Researcher: How does a small helical binder cover a spread of greasy side chains on beta strands while satisfying the polar groups around them? The target is a DUF1934 domain-containing protein from Lachnospiraceae.

Target sequence: MEKDVLISIRGLQYLMDEESGEQEPVEVMTTGSYYKKNGHHFLIYDEATEGFDMMTHNMIKFTENALEVRKRGLIDVHMIFEEDKKNISFYHTPYGMINMGVAATKVRMKETPDQILLKAEYALDINDSYVGDCVIDIEVRPREGGKLNL

Starting binder: PPSLTAEDVYFLLFLGDVLRSASSKNPERRELRSVVKRMRRVLPKNPDPDDPELISLADEFFRLLERIISR

The predicted pose of the binder on its target:
């Protein structure tokens, strides 16, 4: 059974408003669906594809120690965050192949009847060069104050 | 390659967001943010991969990326 949810995501999209001069921006808020199947949790949501007249379809699949992000649309993105492991994805561009390496150091899930909190901390590599540390924070709540548990 | 696809442009925007969320140790990060912002400003004109401004911005993005990864 799917549940309607509010989803707050930080660290997966451009969040800063340079015109206003504000600091690193606040979270992205959206609505979507949540369900649990065979011990795996799923978030499904759509977002506008900036600059194009189409949608990007997102699925976030997670457990206590793993987080998987898939985006499908104008581009396909597949990022896998497994604690203490490195996952590499490949993207073909006119400027050559881009290897995006994700070395997750922490993947945590905290679940209560009315909220799920996810955090992934990872080191980012581009073409085998370390470029920085990143954090993804996700919060899931029922749209109208109900319970998430199915 | 002399031209971009819409997929290429959107991928550079996505990659720019990922790099923006990383810790800001690289001085080229401010310049990269400016390139991404300009690409987003051009896109509302129905992105044309053959648009010289988009091509120039993509070239600059990649040059900045190369500096970021070479340290």
């Amino acid at each position: 059974m799917e549940k309607d949810v509010l989803i707050s995501i930080r660290g997966l999209q451009y969040l800063m408003d340079e015109e206003s001069g504000e600091q690193e921006p606040v979270e992205v808020m959206t609505t979507g669906s949540y369900y649990k199947k065979n011990g795996h949790h799923f978030l499904i949501y759509d977002e506008a594809t900036e600059g194009f007249d189409m949608m990007t379809h997102n699925m976030i699949k997670f457990t206590e120690n793993a987080l998987e992000v898939r985006k499908r649309g104008l581009i396909d993105v597949h990022m896998i965050f497994e604690e203490d492991k490195k996952n590499i994805s490949f993207y073909h561009t006119p400027y050559g192949m881009i290897n995006m390496g994700v070395a997750a150091t922490k993947v945590r899930m905290k679940e209560t009847p009315d909220q799920i909190l996810l955090k992934a901390e990872y080191a980012l590599d581009i073409n085998d060069s370390y470029v920085g540390d990143c954090v993804i924070d996700i919060e899931v709540r029922p749209r109208e104050g109900g319970k998430l548990n199915l | 390659p002399p031209s971009l696809t819409a997929e290429d442009v959107y991928f550079l925007l996505f990659l720019g967001d990922v790099l923006r969320s990383a810790s800001s140790k690289n001085p080229e990060r401010r310049e990269l943010r400016s390139v991404v912002k300009r690409m987003r400003r051009v896109l509302p004109k129905n992105p044309d991969p053959d648009d010289p401004e988009l091509i120039s911005l993509a070239d600059e993005f990649f040059r900045l990326l190369e500096r970021i990864i070479s340290r």

Modeller: Every structure and outcome here is computed, so the verdicts describe predicted interface quality, untested by experiment. Each step modifies the baseline, the best design so far. Swapped residues are the binder's, and the partners they touch are the target's.

Researcher: What about Pro1 to Val, Phe14 to Trp and Leu65 to Ala?

Modeller: Phe14 lies against Lys71, Ile75 and Val77, Leu65 grazes Ile98 and Ile126, and Pro1 is free. The modelled interface deteriorates sharply. Trp14 trades Lys71 for Tyr91 and Met100, while Ala65 and binder Ile68 lose contact. Shortening Leu65 may loosen the third helix.

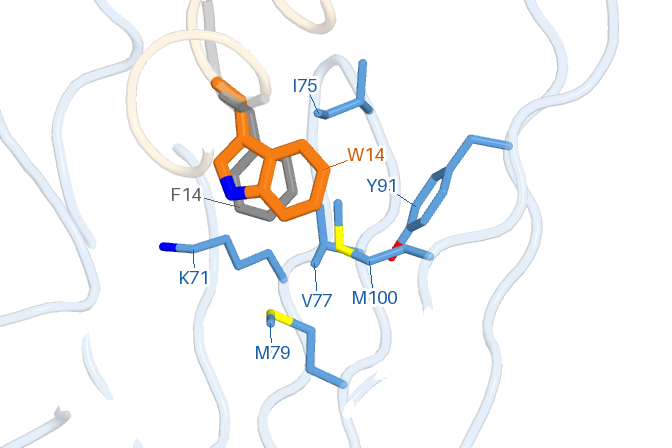
Phe14 to Trp, old side chain gray and new orange, with target Ile75, Val77 and Tyr91 in blue. These views use one predicted model apiece and draw its polar contacts as dashes; some don't hold up in repeat predictions, and the text doesn't count them.

Researcher: And Ala6 to Asn, Lys37 to Arg, Pro44 to Ala and Phe62 to Met?

Modeller: Ala6 touches Phe52 and Leu74, Phe62 touches Tyr95 and Ile98, and the others lack steady partners. This comes out ahead in the prediction and becomes the baseline. Those partners persist, while binder Leu4 gains Tyr95 and Val9 gains Phe52, perhaps reflecting better seating.

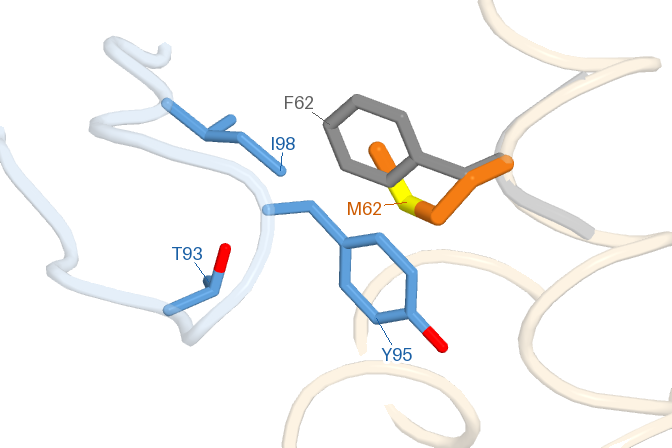
Phe62 to Met beside target Tyr95 and Ile98.

Researcher: Ala22 to Leu, Arg37 to Lys, Leu43 to Glu and Ile55 to Tyr?

Modeller: Ala22 meets Gly132, Leu43 meets Phe52, and Ile55 grazes Tyr95. The result is a predicted loss. Leu22 adds Leu124 and Val131, apparently displacing binder Val18 and Leu19 from them. Glu43 also puts charge against an aromatic ring.

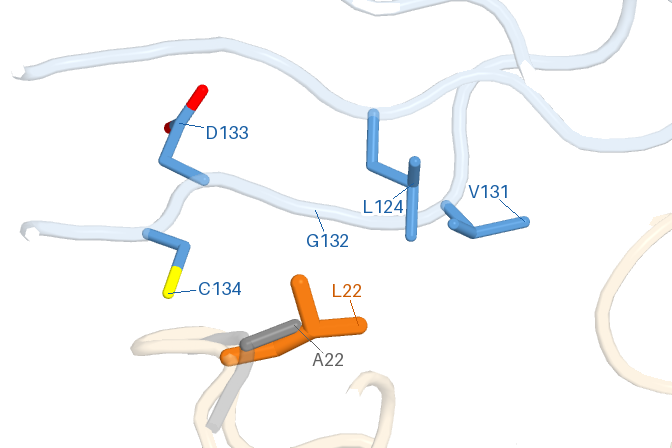
Ala22 to Leu near target Leu124, Val131 and Gly132.

Researcher: Leu4 to His, Glu7 to Tyr, Val18 to Gly and Leu43 to Met?

Modeller: The originals touch Tyr95, Leu74, Leu124 and Phe52, respectively. The modelled interaction gets much weaker. His4 hydrogen-bonds to Tyr95 and Tyr7 reaches Ile75, but Gly18 hardly meets Leu124. Glycine probably costs both packing and helix stability.

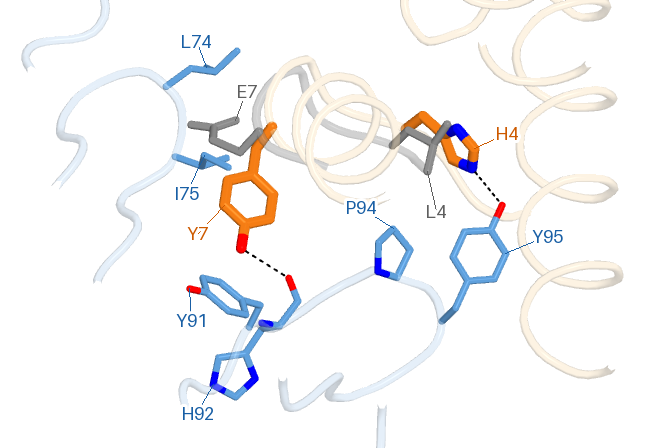
Glu7 to Tyr and Leu4 to His near target Ile75 and Tyr95.

Researcher: How about Phe14 to Leu, Leu15 to Phe and Ile68 to Val?

Modeller: Phe14 covers Ile75 and Val77, binder Leu15 skims Ile98, Met100 and Ile126, and Ile68 meets Val131. The predicted loss is large. Phe15 packs more fully and Val68 keeps its partner, but Leu14 loses Val77, suggesting inadequate reach.

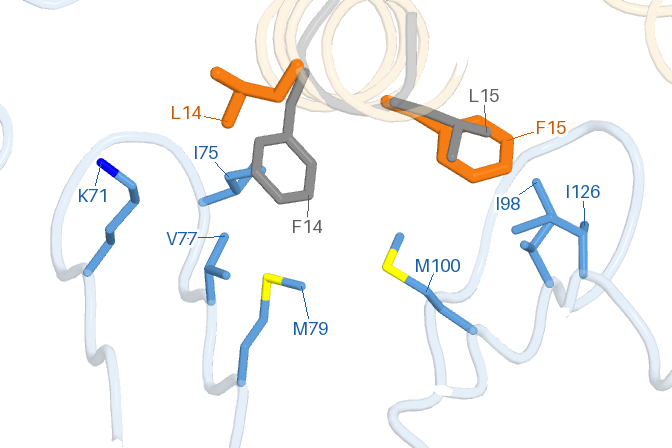
Phe14 to Leu and Leu15 to Phe near target Val77 and Met100.

Researcher: Tyr10 to Glu, Phe14 to Trp, Ser23 to Arg and Arg40 to Lys?

Modeller: Near Phe14, Tyr10 covers Thr49, Phe52, Leu74 and Ile75. Ser23 hydrogen-bonds to Asp133, and Arg40 pairs with Glu50. The prediction is essentially unchanged, so the baseline stays. Glu10 loses Phe52, Trp14 adds Met79, Tyr91 and Met100, and the backbone bond and salt bridge survive. A larger ring at 14 therefore seems tolerable.

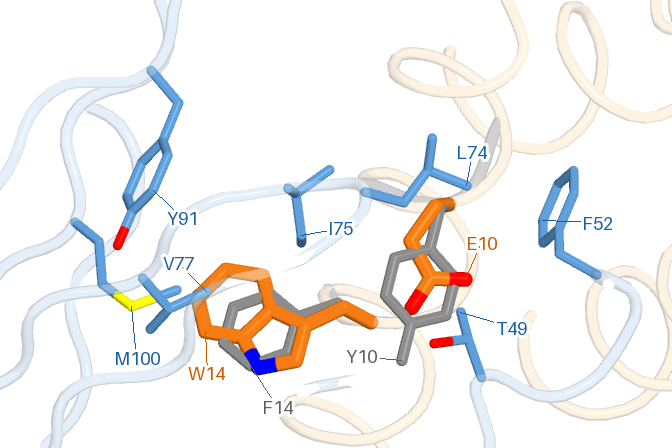
Tyr10 to Glu and Phe14 to Trp near target Phe52 and Ile75.

Researcher: Leu15 to Ile, Ser21 to Trp and Arg37 to Tyr?

Modeller: Binder Leu15 makes only glancing contacts, Ser21 meets Gly11 and Tyr14, and Arg37 is free. The design falls behind in the prediction. Trp21 exchanges Tyr14 for Gln13 and Pro25, and Tyr37 finds Glu18. Binder Leu65 loses Ile126, so disturbed packing may outweigh those additions.

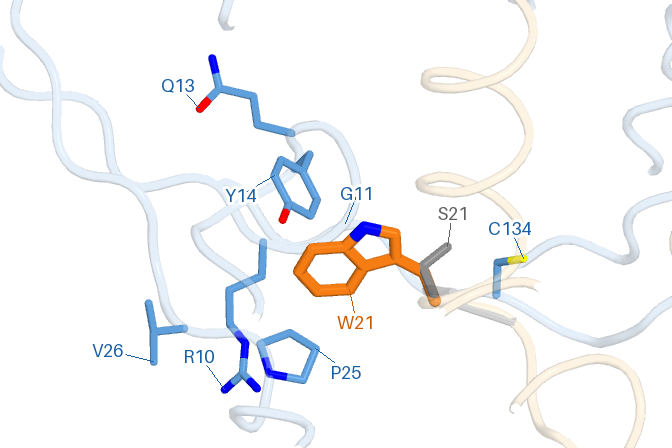
Ser21 to Trp beside target Gly11, Gln13 and Pro25.

Researcher: What of Asp8 to Asn, Ala22 to Arg, Ile68 to Gln and Ile69 to Met?

Modeller: Asp8 touches Pro94, Ala22 touches Gly132, and the isoleucines cover Val131, Ile126 and Ser129. The modelled interface deteriorates. Arg22 hydrogen-bonds to Val131's backbone, but Gln68 and binder Leu19 leave that valine, probably uncovering greasy surface.

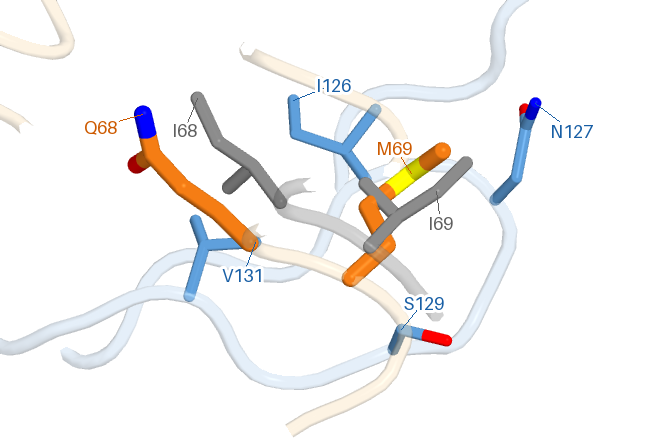
Ile69 to Met and Ile68 to Gln near target Ile126 and Val131.

Researcher: Glu7 to Tyr, Asp8 to Glu, Arg29 to Lys and Arg33 to His?

Modeller: Their respective partners are Leu74, Pro94, Val131's backbone and Gln23. The prediction holds level, and the baseline stands. Tyr7 moves to Ile75 and His92, and Glu8 adds Thr93, while Lys29 and His33 disengage. These changes may cancel.

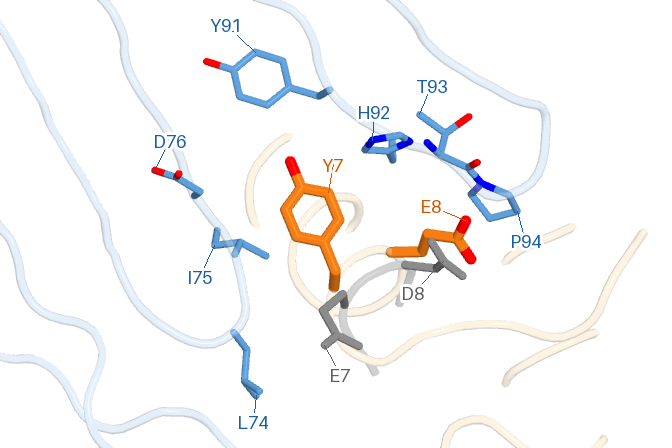
Glu7 to Tyr and Asp8 to Glu near target His92 and Pro94.

Researcher: Asn6 to Gly, Phe14 to Val, Ala22 to Tyr and Ile69 to Thr?

Modeller: Asn6 meets Phe52 and Leu74, Phe14 covers Ile75 and Val77, Ala22 meets Gly132, and Ile69 meets Ile126 and Ser129. A large predicted loss follows. Tyr22 adds Asp133 and Cys134, but binder Ser23 loses its backbone pairing. Gly6 and Val14 scarcely reach the target, likely leaving the first helix poorly anchored.

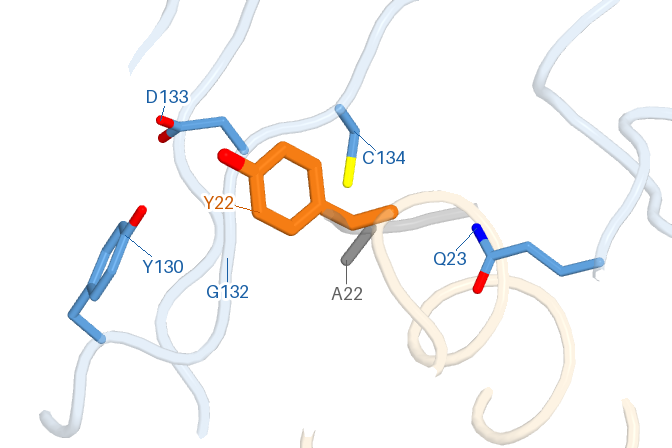
Ala22 to Tyr beside target Gly132, Asp133 and Cys134.

Researcher: And Tyr10 to Val, Arg20 to Gly and Ser21 to Leu?

Modeller: Tyr10 occupies the patch around Phe52, Arg20 leans on Tyr14, and Ser21 meets Gly11 and Tyr14. The modelled interaction gets stronger, and all three swaps carry forward. Val10 keeps the tyrosine's partners, while Leu21 adds target Leu12, Gln13 and Pro25. That wider coverage may outweigh Gly20's fading contact.

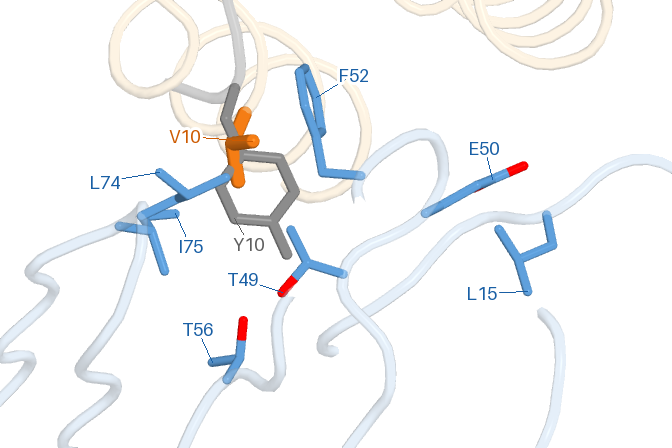
Tyr10 to Val among target Thr49, Phe52, Leu74 and Ile75.

Researcher: Asn6 to Trp, Val9 to Leu, Asp17 to Leu and Arg40 to His?

Modeller: Asn6 and Val9 sit by Phe52, Asp17 meets Gln13 and Tyr14, and Arg40 pairs with Glu50. This step comes out far behind in the prediction. His40 loses the salt bridge, Leu17 trades Gln13 for target Leu15, and binder Leu21 sheds contacts. Any of these could contribute.

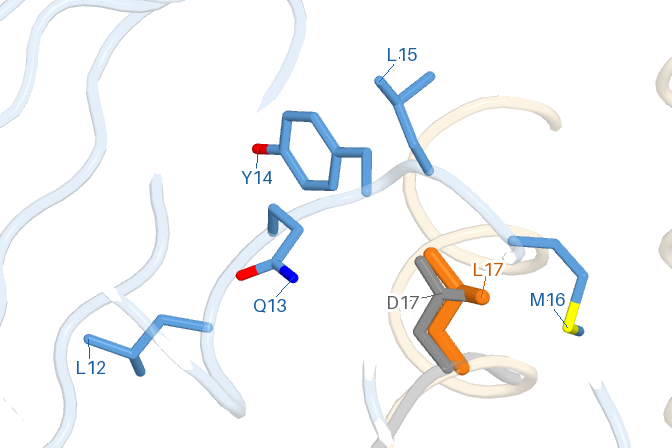
Asp17 to Leu beside target Gln13, Tyr14 and Leu15.

Researcher: Ser3 to Tyr, Arg37 to Asn, Arg40 to Lys and Ile69 to Tyr?

Modeller: Ser3 brushes Pro94, the arginines meet Met16 and Glu50, and Ile69 rests on Ile126 and Ser129. The modelled interaction gets weaker. The first three keep their partners, but Tyr69 shifts onto Val131, which binder Ile68 loses. The ring may crowd its neighbour out.

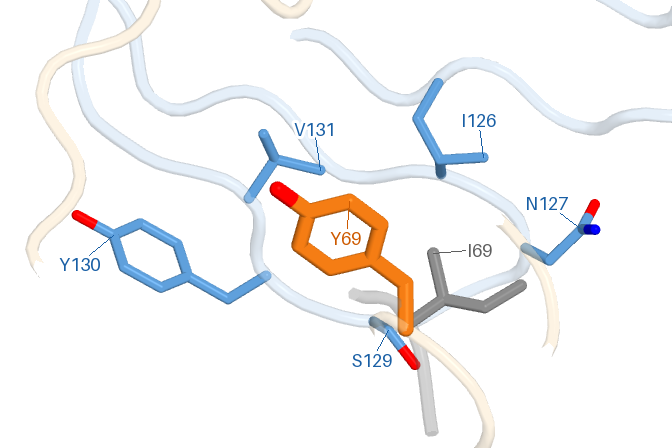
Ile69 to Tyr near target Ile126, Ser129 and Val131.

Researcher: What about Phe14 to Val, Asp17 to Met and Ser23 to Trp?

Modeller: Phe14 now spans Lys71, Ile75, Val77 and Met79, Asp17 meets Gln13 and Tyr14, and Ser23 bonds to Asp133. The modelled interface deteriorates greatly. Val14 merely grazes Ile75, Met17 loses Gln13, and Trp23 switches to Val131. Two anchors seem to go at once.

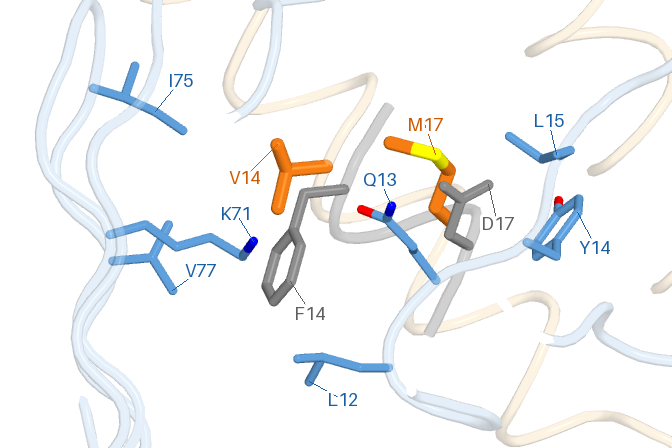
Phe14 to Val and Asp17 to Met near target Gln13 and Ile75.

Researcher: Ser3 to Gly, Phe14 to Leu, Asp17 to Pro and Ala58 to Met?

Modeller: Phe14 and Asp17 start with those same partners, while Ser3 brushes Pro94 and Ala58 brushes Tyr95. The predicted loss is large. The binder's placement is too uncertain for contacts to explain it, though proline could disrupt the first helix.

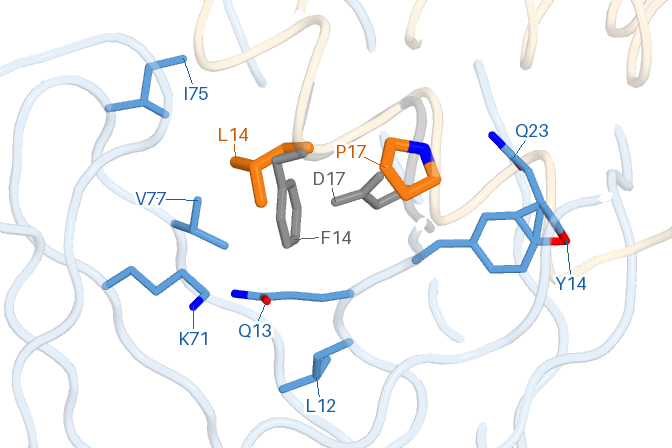
Phe14 to Leu and Asp17 to Pro with target Tyr14 and Ile75.

Researcher: Leu19 to Val, Ser23 to Lys, Val35 to Ala and Ile55 to Lys?

Modeller: Leu19 touches Val131, Ser23 bonds to Asp133, Val35 is free, and Ile55 skims Tyr95. A predicted gain makes this the baseline. Val19 moves to Ile126, Lys23 keeps the backbone pairing, and binder Leu15 settles onto Ile98. A better hydrophobic fit is plausible, though no swap is isolated.

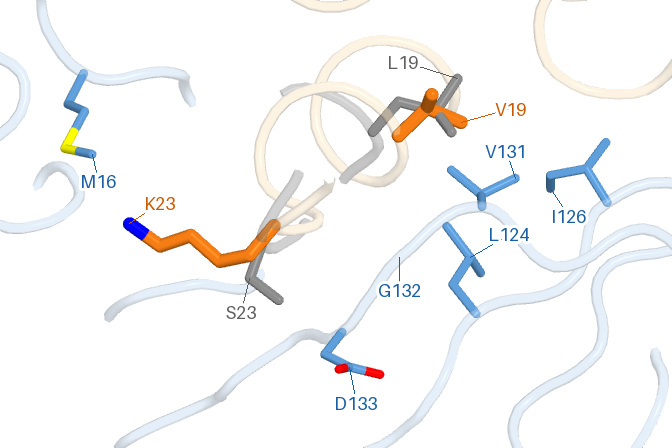
Ser23 to Lys and Leu19 to Val near target Ile126 and Asp133.

Researcher: Leu12 to Tyr, Phe14 to Ala, Ala22 to Thr and Val36 to Ile?

Modeller: Binder Leu12 grazes Tyr95, Phe14 fills its site around Val77, Ala22 meets Gly132, and Val36 meets target Leu15. The modelled interaction gets far weaker. Tyr12 and Thr22 broaden their contacts, but Ile36 disengages and Ala14 only brushes Ile75. Losing the ring probably dominates.

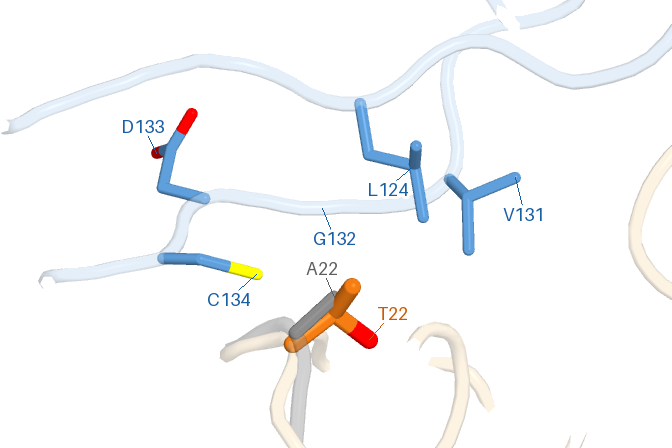
Ala22 to Thr near target Leu124, Val131 and Cys134.

Researcher: Which design is best overall?

Modeller: The baseline from step sixteen, which also carries the swaps from steps two and eleven. It comes out far ahead of the start in the prediction, with a confidently modelled interface.

Final binder: PPSLTNEDVVFLLFLGDVVGLAKSKNPERRELRSAVRRMRRVLAKNPDPDDPELKSLADEFMRLLERIISR

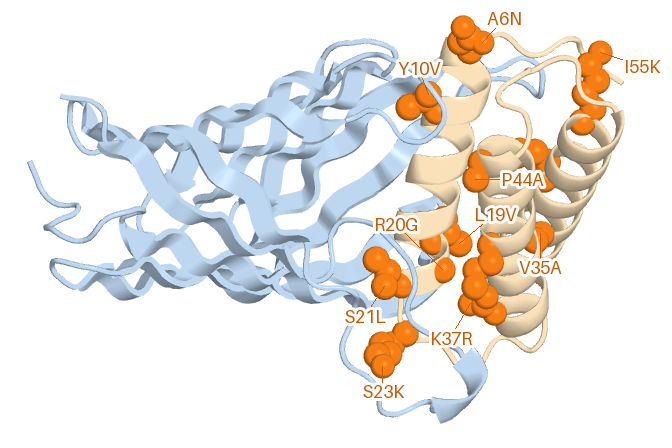
The final complex, target pale blue and binder pale orange, with side chains changed from the start as orange spheres.

Researcher: What does this target want from a binder?

Modeller: Because swaps come in groups, the lessons are inferences. The predictions favor an aromatic ring at binder position 14 against target Ile75 and Val77; every smaller replacement accompanies a large loss. Around it, they favor aliphatic side chains: Val10 on Phe52, Val18 on Leu124, Val19 and Ile69 on Ile126, Leu21 by Gln13, and Ile68 on Val131.

They also favor keeping Asp17 beside Gln13 and Tyr14, a positive charge at 40 for Glu50, and backbone pairing between position 23 and Asp133. They suggest avoiding anything larger than alanine at 22, glycine at 18, proline at 17, and polar replacements at 43 or 68.